A histidine near the end of the target's chain offers a binder both a flat ring to lean against and nitrogens for hydrogen bonding. The target is an archaeal 3,4-dihydroxy-2-butanone 4-phosphate synthase, an enzyme of riboflavin biosynthesis, and the binder is a nanobody facing a surface of helices and loops. All the structures and binding outcomes here come from computation, and none has been measured.

Target sequence: MSDRPSTILSDAVLSLRQGRFVLIHDFDRRENETDMVIVAQHVTPDHVRAMRKDAGGLICVAIRFDIADKLGLPYMPDILKLASKEYPNLSELINSQASYGRSAFSISVNHRETFTGITDIDRATTIREIAKLCNLAMKGLDGVKDRFAKSFRSPGHVQLLIASEGLISERNGHTELSVYLAQLAGLIPVTVICEMLDDETHKSLLTPSAKEYAKKHHMPFVDGHDIESYFRAHMKGLV

Starting nanobody: QVQLVESGGGLVQPGRSLRLSCAASGYTISNLGLAWYRQAPGKQRELVASIFPGDYTQYADSVKGRFTISRDNGKNTVYLQMNSLKPEDTAVYYCNVLVFDYWGQGTQVTVSS

In silico complex, binder last:
């Protein structure tokens, strides 16, 4: 009773706190995709395996804006813009990304202690070390930019994403949705997200099938509309 | 068993300061999303400030620059420092653990014009 959550998001928040997956569907009119989501601080090789086998999408680490800023992490379009001084054709590539607003993509990394960087063990290591460094950055450790540069290599096999500073008020992709849930859960606001694909159709896994997966594996399923509604009610004081 | 207890309210003149405290018992609130809300007579409850991991804070526009939310995880307590108080700040102030339905009983702040 005393610890029972009272909002539509409470099961998802509790699942994340326990180191378990949550499924997040964004929006029918956006990507209309469901991602497997877990907080980076709890990731194990078994979690990476589950995402690889059951989701099959791109395994990305989403980082809250203020933490990414402390690490000196740039958006990839900004890097490409600088590179276009030498490679002018790159300017046209970054102009075509307007469909869903600005891309959340930053750089990809491997932790320097990994071997190939791609295995379940290596990706779990990279993900956990990102979460550890982000926690130190969040707590005000001096020299985090230098530590990031000396601990990781780029490019790598773990794609980093930067959540927008305004979160859902600015952008409402899985990046922002998952980071918002992690901060509500009182966790390091660094998440791992991976798109769920359909082995038979070769397309995104449809929502009814994603819900069936969630039920079978005892995972919460959260719709992006529910997360957005909670965010907006909170900002307006309606709780 | 879970209790949130607000304190520090009172009657003050415009331009003065108050510091509100919200102590939790029966539940560890460290790192959870926490918020201060206020409700004036006849009005809906409104967000004043929220705090998230890493002392990542958000404020209502009406209090930005005047109010500061903070926490002390060791004391299981969240604070609201209210500076440059205005008559419009008169309300009952509540603390809340976000996502969960745990509310304090509130503390009255009255700013006399």
């Amino acid at each position: 009773m005393s610890d029972r959550p009272s909002t539509i998001l409470s099961d998802a928040v509790l699942s994340l706190r326990q180191g378990r997956f949550v499924l997040i569907h964004d929006f029918d009119r956006r990507e209309n995709e469901t991602d497997m989501v877990i907080v980076a601080q709890h990731v194990t090789p078994d979690h990476v395996r589950a995402m690889r086998k059951d989701a099959g999408g791109l395994i990305c680490v989403a980082i809250r804006f203020d933490i990414a800023d402390k690490l000196g992490l740039p958006y990839m379009p900004d890097i490409l813009k600088l590179a276009s001084k030498e490679y002018p054709n790159l300017s046209e590539l970054i102009n075509s990304q307007a469909s869903y607003g600005r891309s959340a993509f930053s750089i990809s990394v491997n932790h320097r202690e990994t071997f190939t960087g791609i295995t379940d063990i290596d990706r779990a290591t990279t993900i956990r070390e990102i979460a550890k460094l982000c926690n130190l950055a969040m707590k005000g450790l001096d020299g985090v930019k230098d530590r990031f540069a000396k601990s990781f290599r780029s490019p790598g096999h773990v794609q980093l994403l930067i959540a927008s500073e305004g979160l859902i008020s600015e952008r409402n992709g899985h990046t922002e949705l998952s980071v918002y849930l992690a901060q509500l859960a009182g966790l390091i606001p660094v998440t791992v997200i991976c798109e769920m694909l359909d082995d038979e159709t070769h397309k995104s896994l449809l929502t009814p099938s994603a819900k069936e997966y969630a039920k079978k594996h005892h995972m919460p399923f959260v719709d992006g509309h529910d997360i957005e509604s909670y965010f907006r009610a909170h900002m307006k004081g309606l709780v | 068993q879970v209790q949130l207890v607000e304190s520090g309210g009172g009657l003050v003149q415009p331009g003065r300061s108050l510091r509100l405290s919200c102590a939790a018992s029966g539940y560890t609130i460290s790192n959870l999303g926490l918020a201060w809300y206020r409700q004036a007579p006849g009005k809906q409850r409104e967000l004043v400030a929220s705090i998230f991991p890493g002392d990542y804070t958000q404020y209502a526009d009406s209090v930005k620059g005047r109010f500061t939310i903070s926490r002390d995880n060791g004391k299981n307590t969240v604070y609201l420092q209210m500076n440059s108080l205005k008559p419009e700040d008169t309300a009952v102030y509540y603390c809340n653990v976000l996502v969960f339905d745990y509310w304090g009983q509130g503390t009255q702040v009255t700013v006399s014009s």

At the outset, the nanobody's framework residues Tyr37 and Leu47 meet that histidine, His234. CDR3 lies against the target's Leu9, Val13, Leu184 and Tyr230, while CDR2 reaches its Arg64 and Gln183. Each candidate is made from the running best and compared with it.

## Phenylalanine 100 in CDR3

Is the F100G candidate predicted to be the better binder? No, it is predicted worse, and the starting design stays. The binder's Phe100 covers Val13 and Leu14 on a target helix. With glycine there is no reliable model of the complex, so we can only infer that this hydrophobic cover is missed.

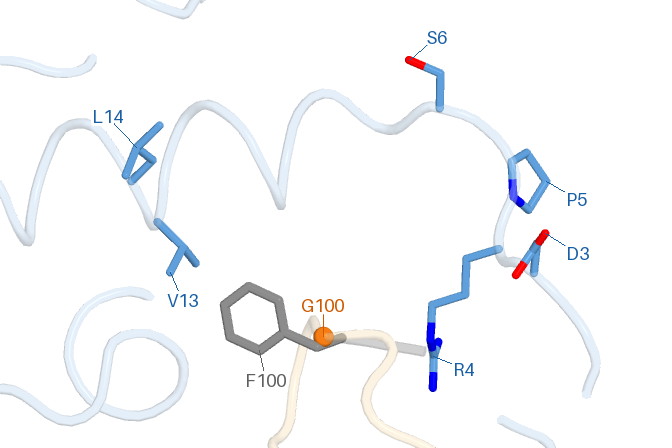
F100G near Val13 and Leu14 of the target, with the old side chain gray, the new one orange and target residues blue. Each close-up shows one of several predicted models, with close polar atoms joined by dashes; a bond that most other predictions lack is treated as absent in the text.

## Aspartate 101 in CDR3

Would D101G leave binding unaffected? No, predicted binding rises, and this becomes the running best. Asp101 rests against the target's Ser6, whereas glycine only grazes its Asp3 and Thr7. Elsewhere, the binder's Arg45 gains a hydrogen bond to the target backbone at Gly237. Perhaps a more flexible, uncharged residue lets the nanobody settle more comfortably.

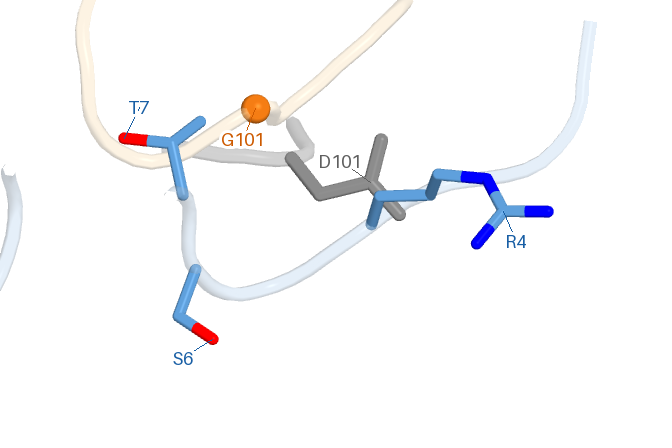
D101G beside the target's Arg4, Ser6 and Thr7.

## A ring at 32

How does predicted affinity change with L32F? It falls, so leucine stays. In CDR1, Leu32 touches the target's Ala185, and phenylalanine extends to Val13 and Arg17 as well. The binder's Val99 gains a backbone hydrogen bond to target Ser6, while its Asn31 loses touch with target Gly186. These contacts do not clearly explain the decline; touching more need not mean fitting better.

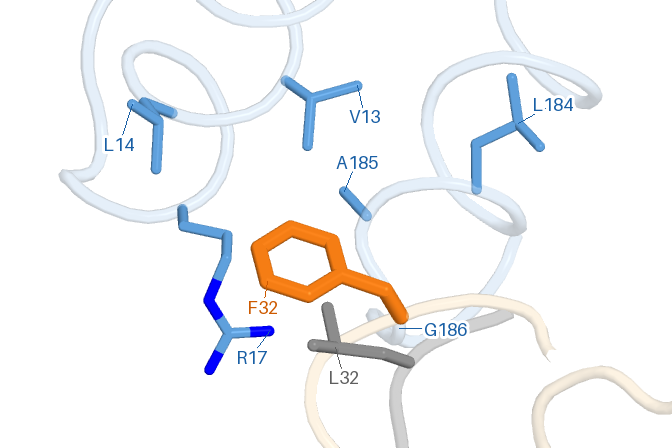
L32F with the target's Val13, Arg17 and Ala185.

## Proline at 33

Is binding lower or higher after G33P? It is predicted higher, and the swap is carried forward. Gly33 hardly reaches the target's Gln183 and Leu184, but proline sits against Leu184, although the binder's Pro53 loses contact with target Met138. Proline supplies nonpolar surface and restricts the backbone, and either could help CDR1 here.

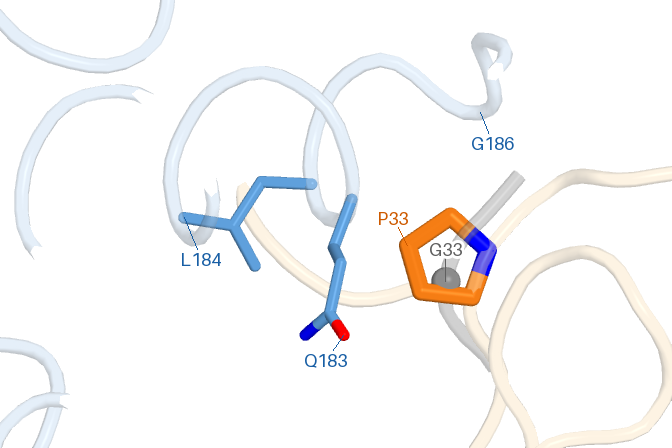
G33P beside the target's Gln183, Leu184 and Gly186.

## Isoleucine at 54

Should we expect G54I to give the better binder? No, it is predicted far worse and is set aside. Gly54, in CDR2, lies just within reach of the target's Arg64 and Met138. The isoleucine candidate cannot be placed with confidence. A bulky, branched side chain may crowd this turn, or resist a backbone shape that glycine adopts easily.

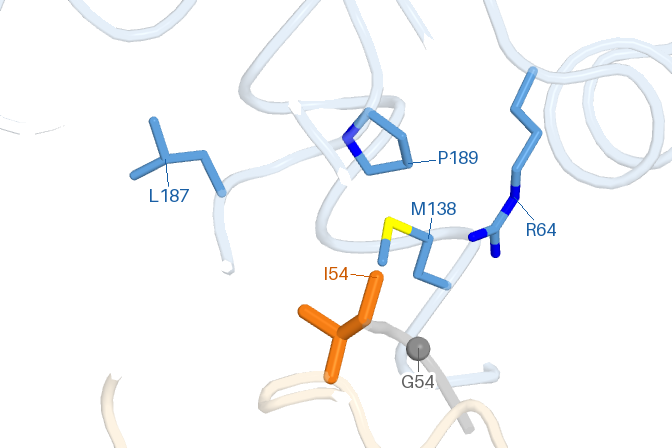
G54I near the target's Arg64 and Met138.

## Isoleucine at 99

Is it true that V99I would leave binding unaffected? Yes, the prediction is essentially unchanged, and valine stays. Both residues nestle among the target's Leu9, Ser10, Val13, Leu184 and Tyr230, with a hydrogen bond from their backbone to Tyr230. This largely hydrophobic pocket seems to accept an extra carbon without rewarding it.

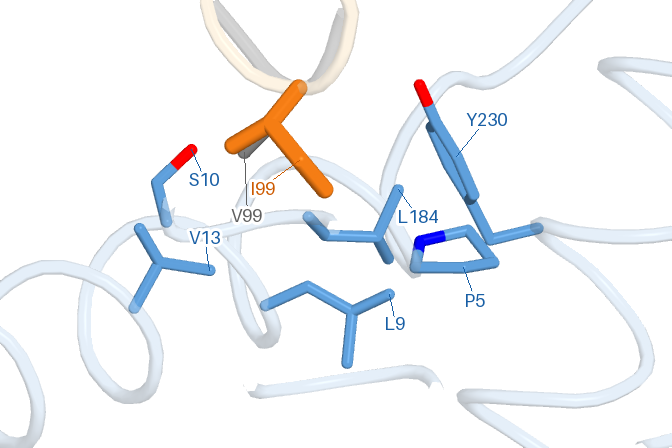
V99I among the target's Leu9, Val13, Leu184 and Tyr230.

## Lysine at 98

What does L98K do to predicted affinity? It lowers it sharply, so the running best stands. Leu98 lies against the target's Leu184 and His234. Lysine keeps His234 and even hydrogen-bonds to it, but gives up Leu184. The binder also loses Arg45's bond to the backbone of target Val239 and Phe100's contact with target Ser10. The new bond probably cannot repay the cost of putting a charge in nonpolar surroundings.

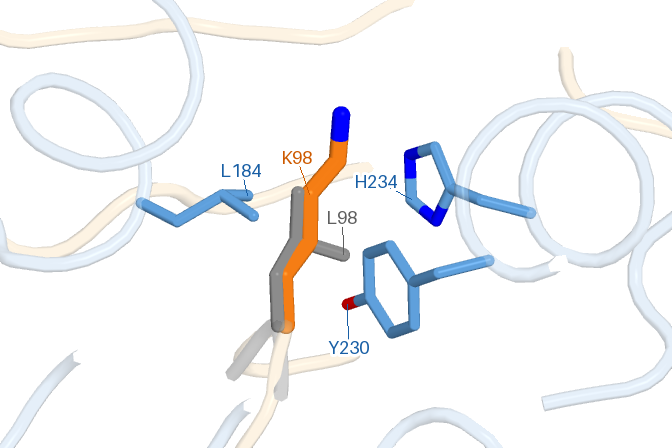
L98K with the target's Leu184, Tyr230 and His234.

## Leucine at 52

Does binding go down or up with F52L? It goes far down in the prediction, and phenylalanine stays. The Phe52 ring rests on the target's Gln183, while leucine only brushes Gln183 and Arg64. The bond from binder Arg45 to target Val239 also disappears. Hydrophobicity alone seems insufficient here, perhaps because a flat ring lies better along the glutamine.

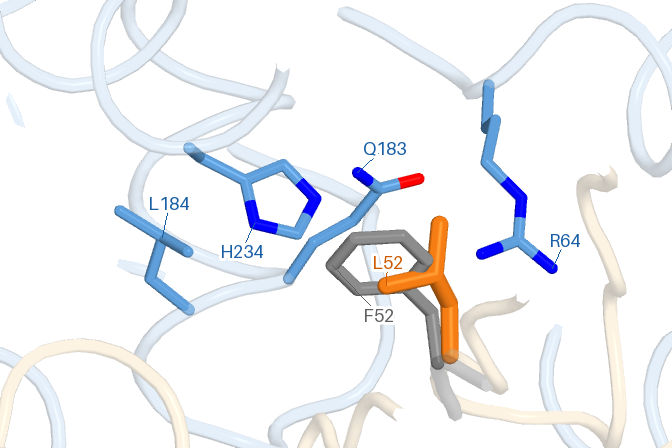
F52L beside the target's Arg64 and Gln183.

## Positions 52 and 99 together

Is F52H/V99L predicted to bind better? No, it is predicted far worse, and neither swap is kept. In the running best, Phe52 meets target Gln183 and Val99 occupies the pocket by target Leu9 and Val13. No dependable arrangement emerges for the pair, and this candidate alone cannot tell us which swap is responsible.

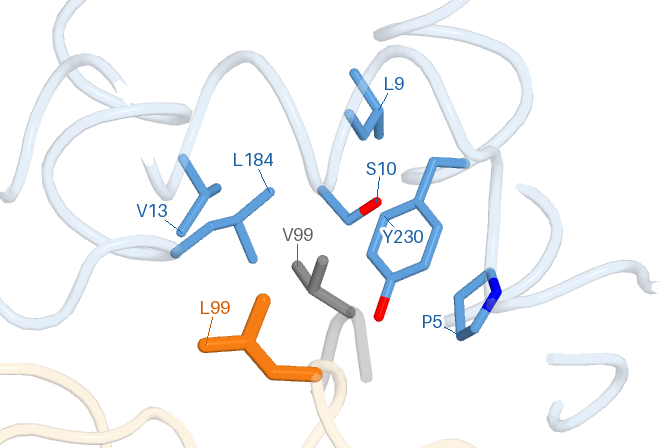
V99L from F52H/V99L, overlaid on the earlier design's pose, near the target's Leu9, Val13 and Tyr230.

## Valine at 98

Would binding be indifferent to L98V? No, computed binding drops, so Leu98 remains. Valine keeps the target's His234 but trades Leu184 for Tyr230. The binder's Tyr37 and Arg45 both lose hold of target Val239, though its Pro53 regains target Met138. Since lysine also loses Leu184, leucine's ability to span Leu184 and His234 may be what matters at this stage.

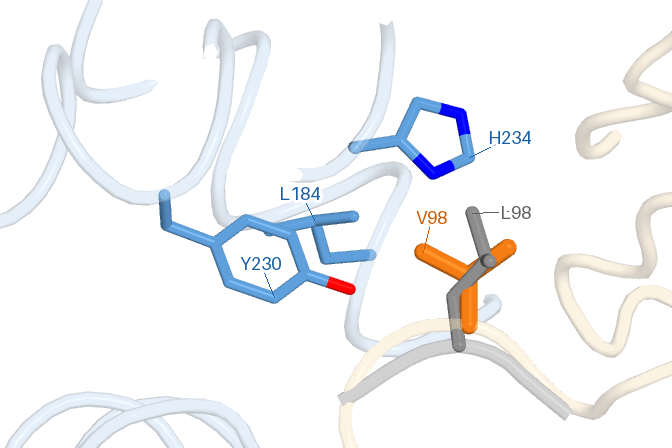
L98V beside the target's Leu184, Tyr230 and His234.

## Tyrosine at 52

How does predicted affinity respond to F52Y? It holds steady, and the running best is unchanged. Tyrosine leans on the target's Gln183 just as phenylalanine does, and the binder's Phe100 picks up target Pro5. Set beside the leucine result, this suggests that the ring matters and the hydroxyl is simply tolerated.

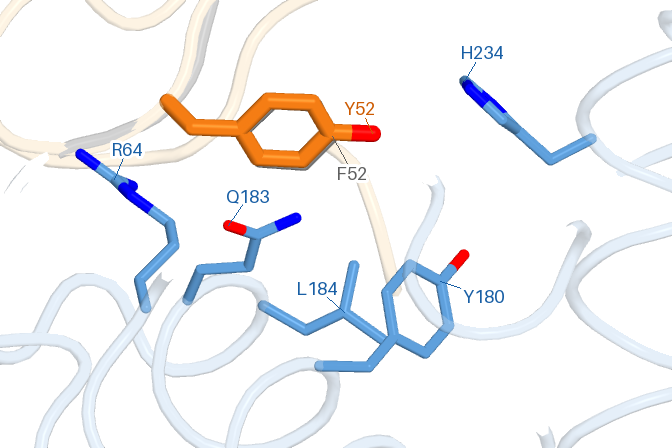
F52Y with the target's Tyr180, Gln183 and Leu184.

## Alanine at 54

Is binding lower or higher after G54A? It is predicted lower, and glycine stays. Alanine makes contact with the target's Met138, but hydrogen bonds vanish between the binder's Pro53 backbone and target Arg64, and between its Tyr56 and the backbone of target Glu165. Even a methyl group appears to disturb the loop.

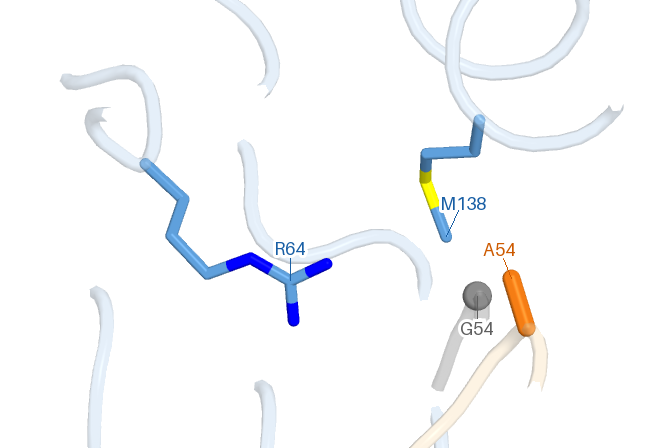
G54A near the target's Arg64 and Met138.

## Leucine at 99

Is V99L alone predicted to make a better binder? No, it is predicted comparable, and valine is retained. Leucine keeps the target's Leu9, Val13 and Tyr230, including the backbone hydrogen bond, and exchanges Ser10 and Leu184 for Ser6. The binder's Phe100 also reaches target Arg17. This tolerance points to F52H as the likely trouble in the earlier pair, perhaps because histidine's ring is smaller and more polar.

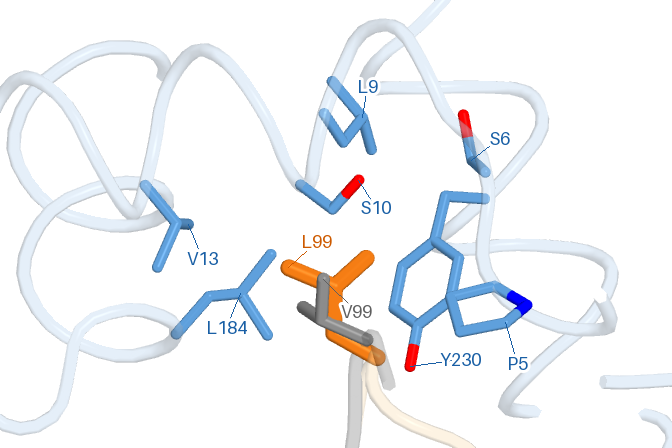
V99L among the target's Ser6, Leu9, Val13 and Tyr230.

## Serine at 54

Would G54S leave binding as it is? No, predicted binding drops steeply, and the swap is discarded. Serine scarcely meets the target's Met138 and lacks glycine's faint contact with Arg64. The binder's Pro53 loses both target Arg64 and Gln183, and its Arg45 loses target Val239. With isoleucine, alanine and serine all faring worse, the likely requirement is glycine's small size or backbone freedom.

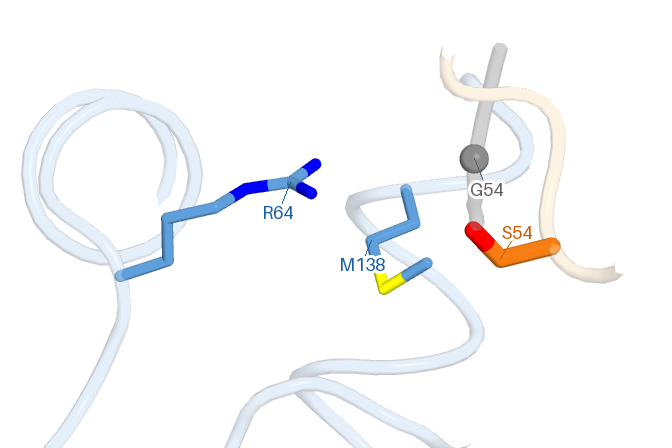
G54S beside the target's Arg64 and Met138.

## Tyrosine at 53

What happens to predicted affinity with P53Y? It rises, giving a new running best. Pro53 touches the target's Gln183 and Gly186, and its backbone bonds to Arg64. Tyrosine instead hydrogen-bonds to target Asn135 and spreads across Asn135, Met138, Gly186, Leu187 and Ile188. A broad ring with a polar tip plausibly suits this mixed patch, enough to outweigh the lost bonds from binder Arg45 to target Val239 and from binder Tyr56 to target Glu165.

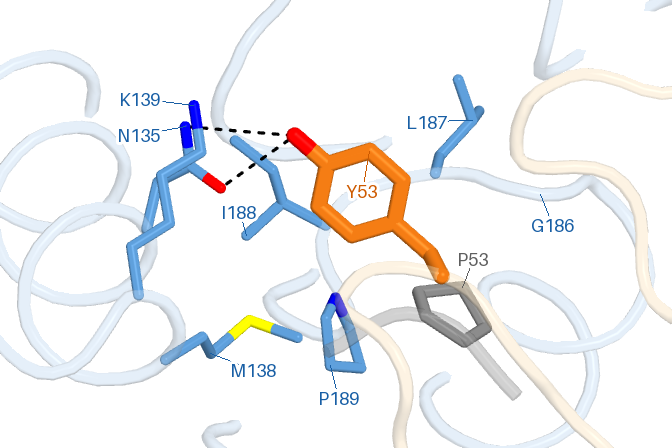
P53Y with the target's Asn135, Met138, Gly186, Leu187 and Ile188.

## Positions 32 and 52 together

Is binding weaker or stronger after L32E/F52Y? It is predicted stronger, and both swaps are carried forward. Leu32 by now only skims the target's Arg17, Ala185 and Gly186, whereas glutamate forms a salt bridge with Arg17. Tyr52 keeps the contact with target Gln183, and the binder's Val99 no longer rests against target Tyr230. Because F52Y alone changes little in an earlier design, the charge pairing is the likelier source of the gain, though L32E is not tested alone.

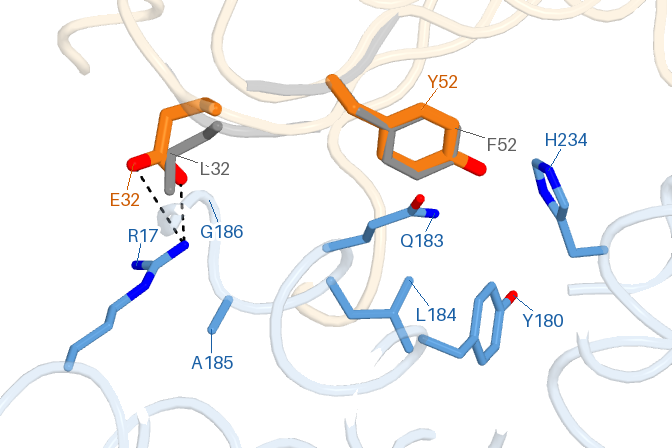
L32E/F52Y with the target's Arg17, Gln183 and Ala185.

## Positions 31 and 50 together

Is N31E/S50R predicted to be the better binder? No, it is predicted far worse, and neither swap is adopted. Asn31 lightly touches the target's Gly186, and Ser50 only just reaches its His234. Larger, charged residues might crowd these spots, but without a trustworthy model of the complex or separate swaps, we cannot assign the cause.

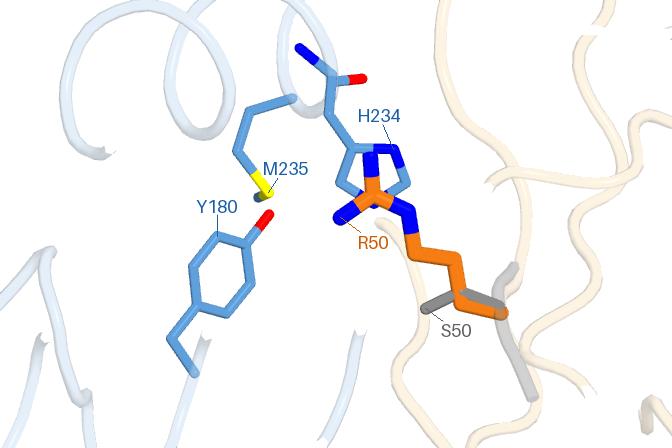
S50R from N31E/S50R, overlaid on the earlier design's pose, near the target's Tyr180, His234 and Met235.

## What this target wants

The best design overall carries L32E/G33P/F52Y/P53Y/D101G. It is predicted to bind far better than the start, and its interface is modelled with confidence.

Final nanobody: QVQLVESGGGLVQPGRSLRLSCAASGYTISNEPLAWYRQAPGKQRELVASIYYGDYTQYADSVKGRFTISRDNGKNTVYLQMNSLKPEDTAVYYCNVLVFGYWGQGTQVTVSS

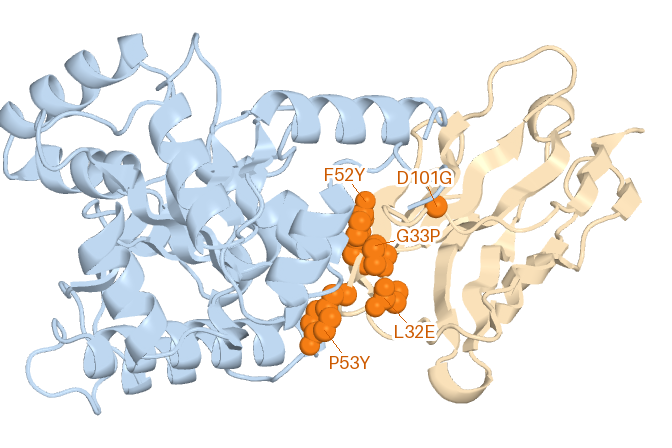
The whole final complex, with the target pale blue, the binder pale orange and the side chains that differ from the start as orange spheres.

In CDR3, the predictions favor hydrophobic side chains: leucine at 98 against the target's His234, valine, isoleucine or leucine at 99 beside its Leu9 and Val13, and phenylalanine at 100 over its Val13 and Leu14. Glycine is preferred to aspartate at 101. In CDR1, they favor glutamate at 32 opposite target Arg17 and proline at 33 against target Leu184. In CDR2, they favor phenylalanine or tyrosine at 52 on target Gln183, tyrosine at 53 reaching target Asn135, and glycine at 54. The framework's Tyr37, Arg45, Leu47 and Trp103 hold the end of the target chain, from His234 to Val239, though no swap tests them.

The same predictions advise against adding a side chain at 54, putting lysine or valine at 98, stripping the ring from 100, placing phenylalanine at 32, or using leucine, and probably histidine, at 52. They also disfavor glutamate at 31 combined with arginine at 50. A new charge appears most welcome where the target offers an opposite one to meet it.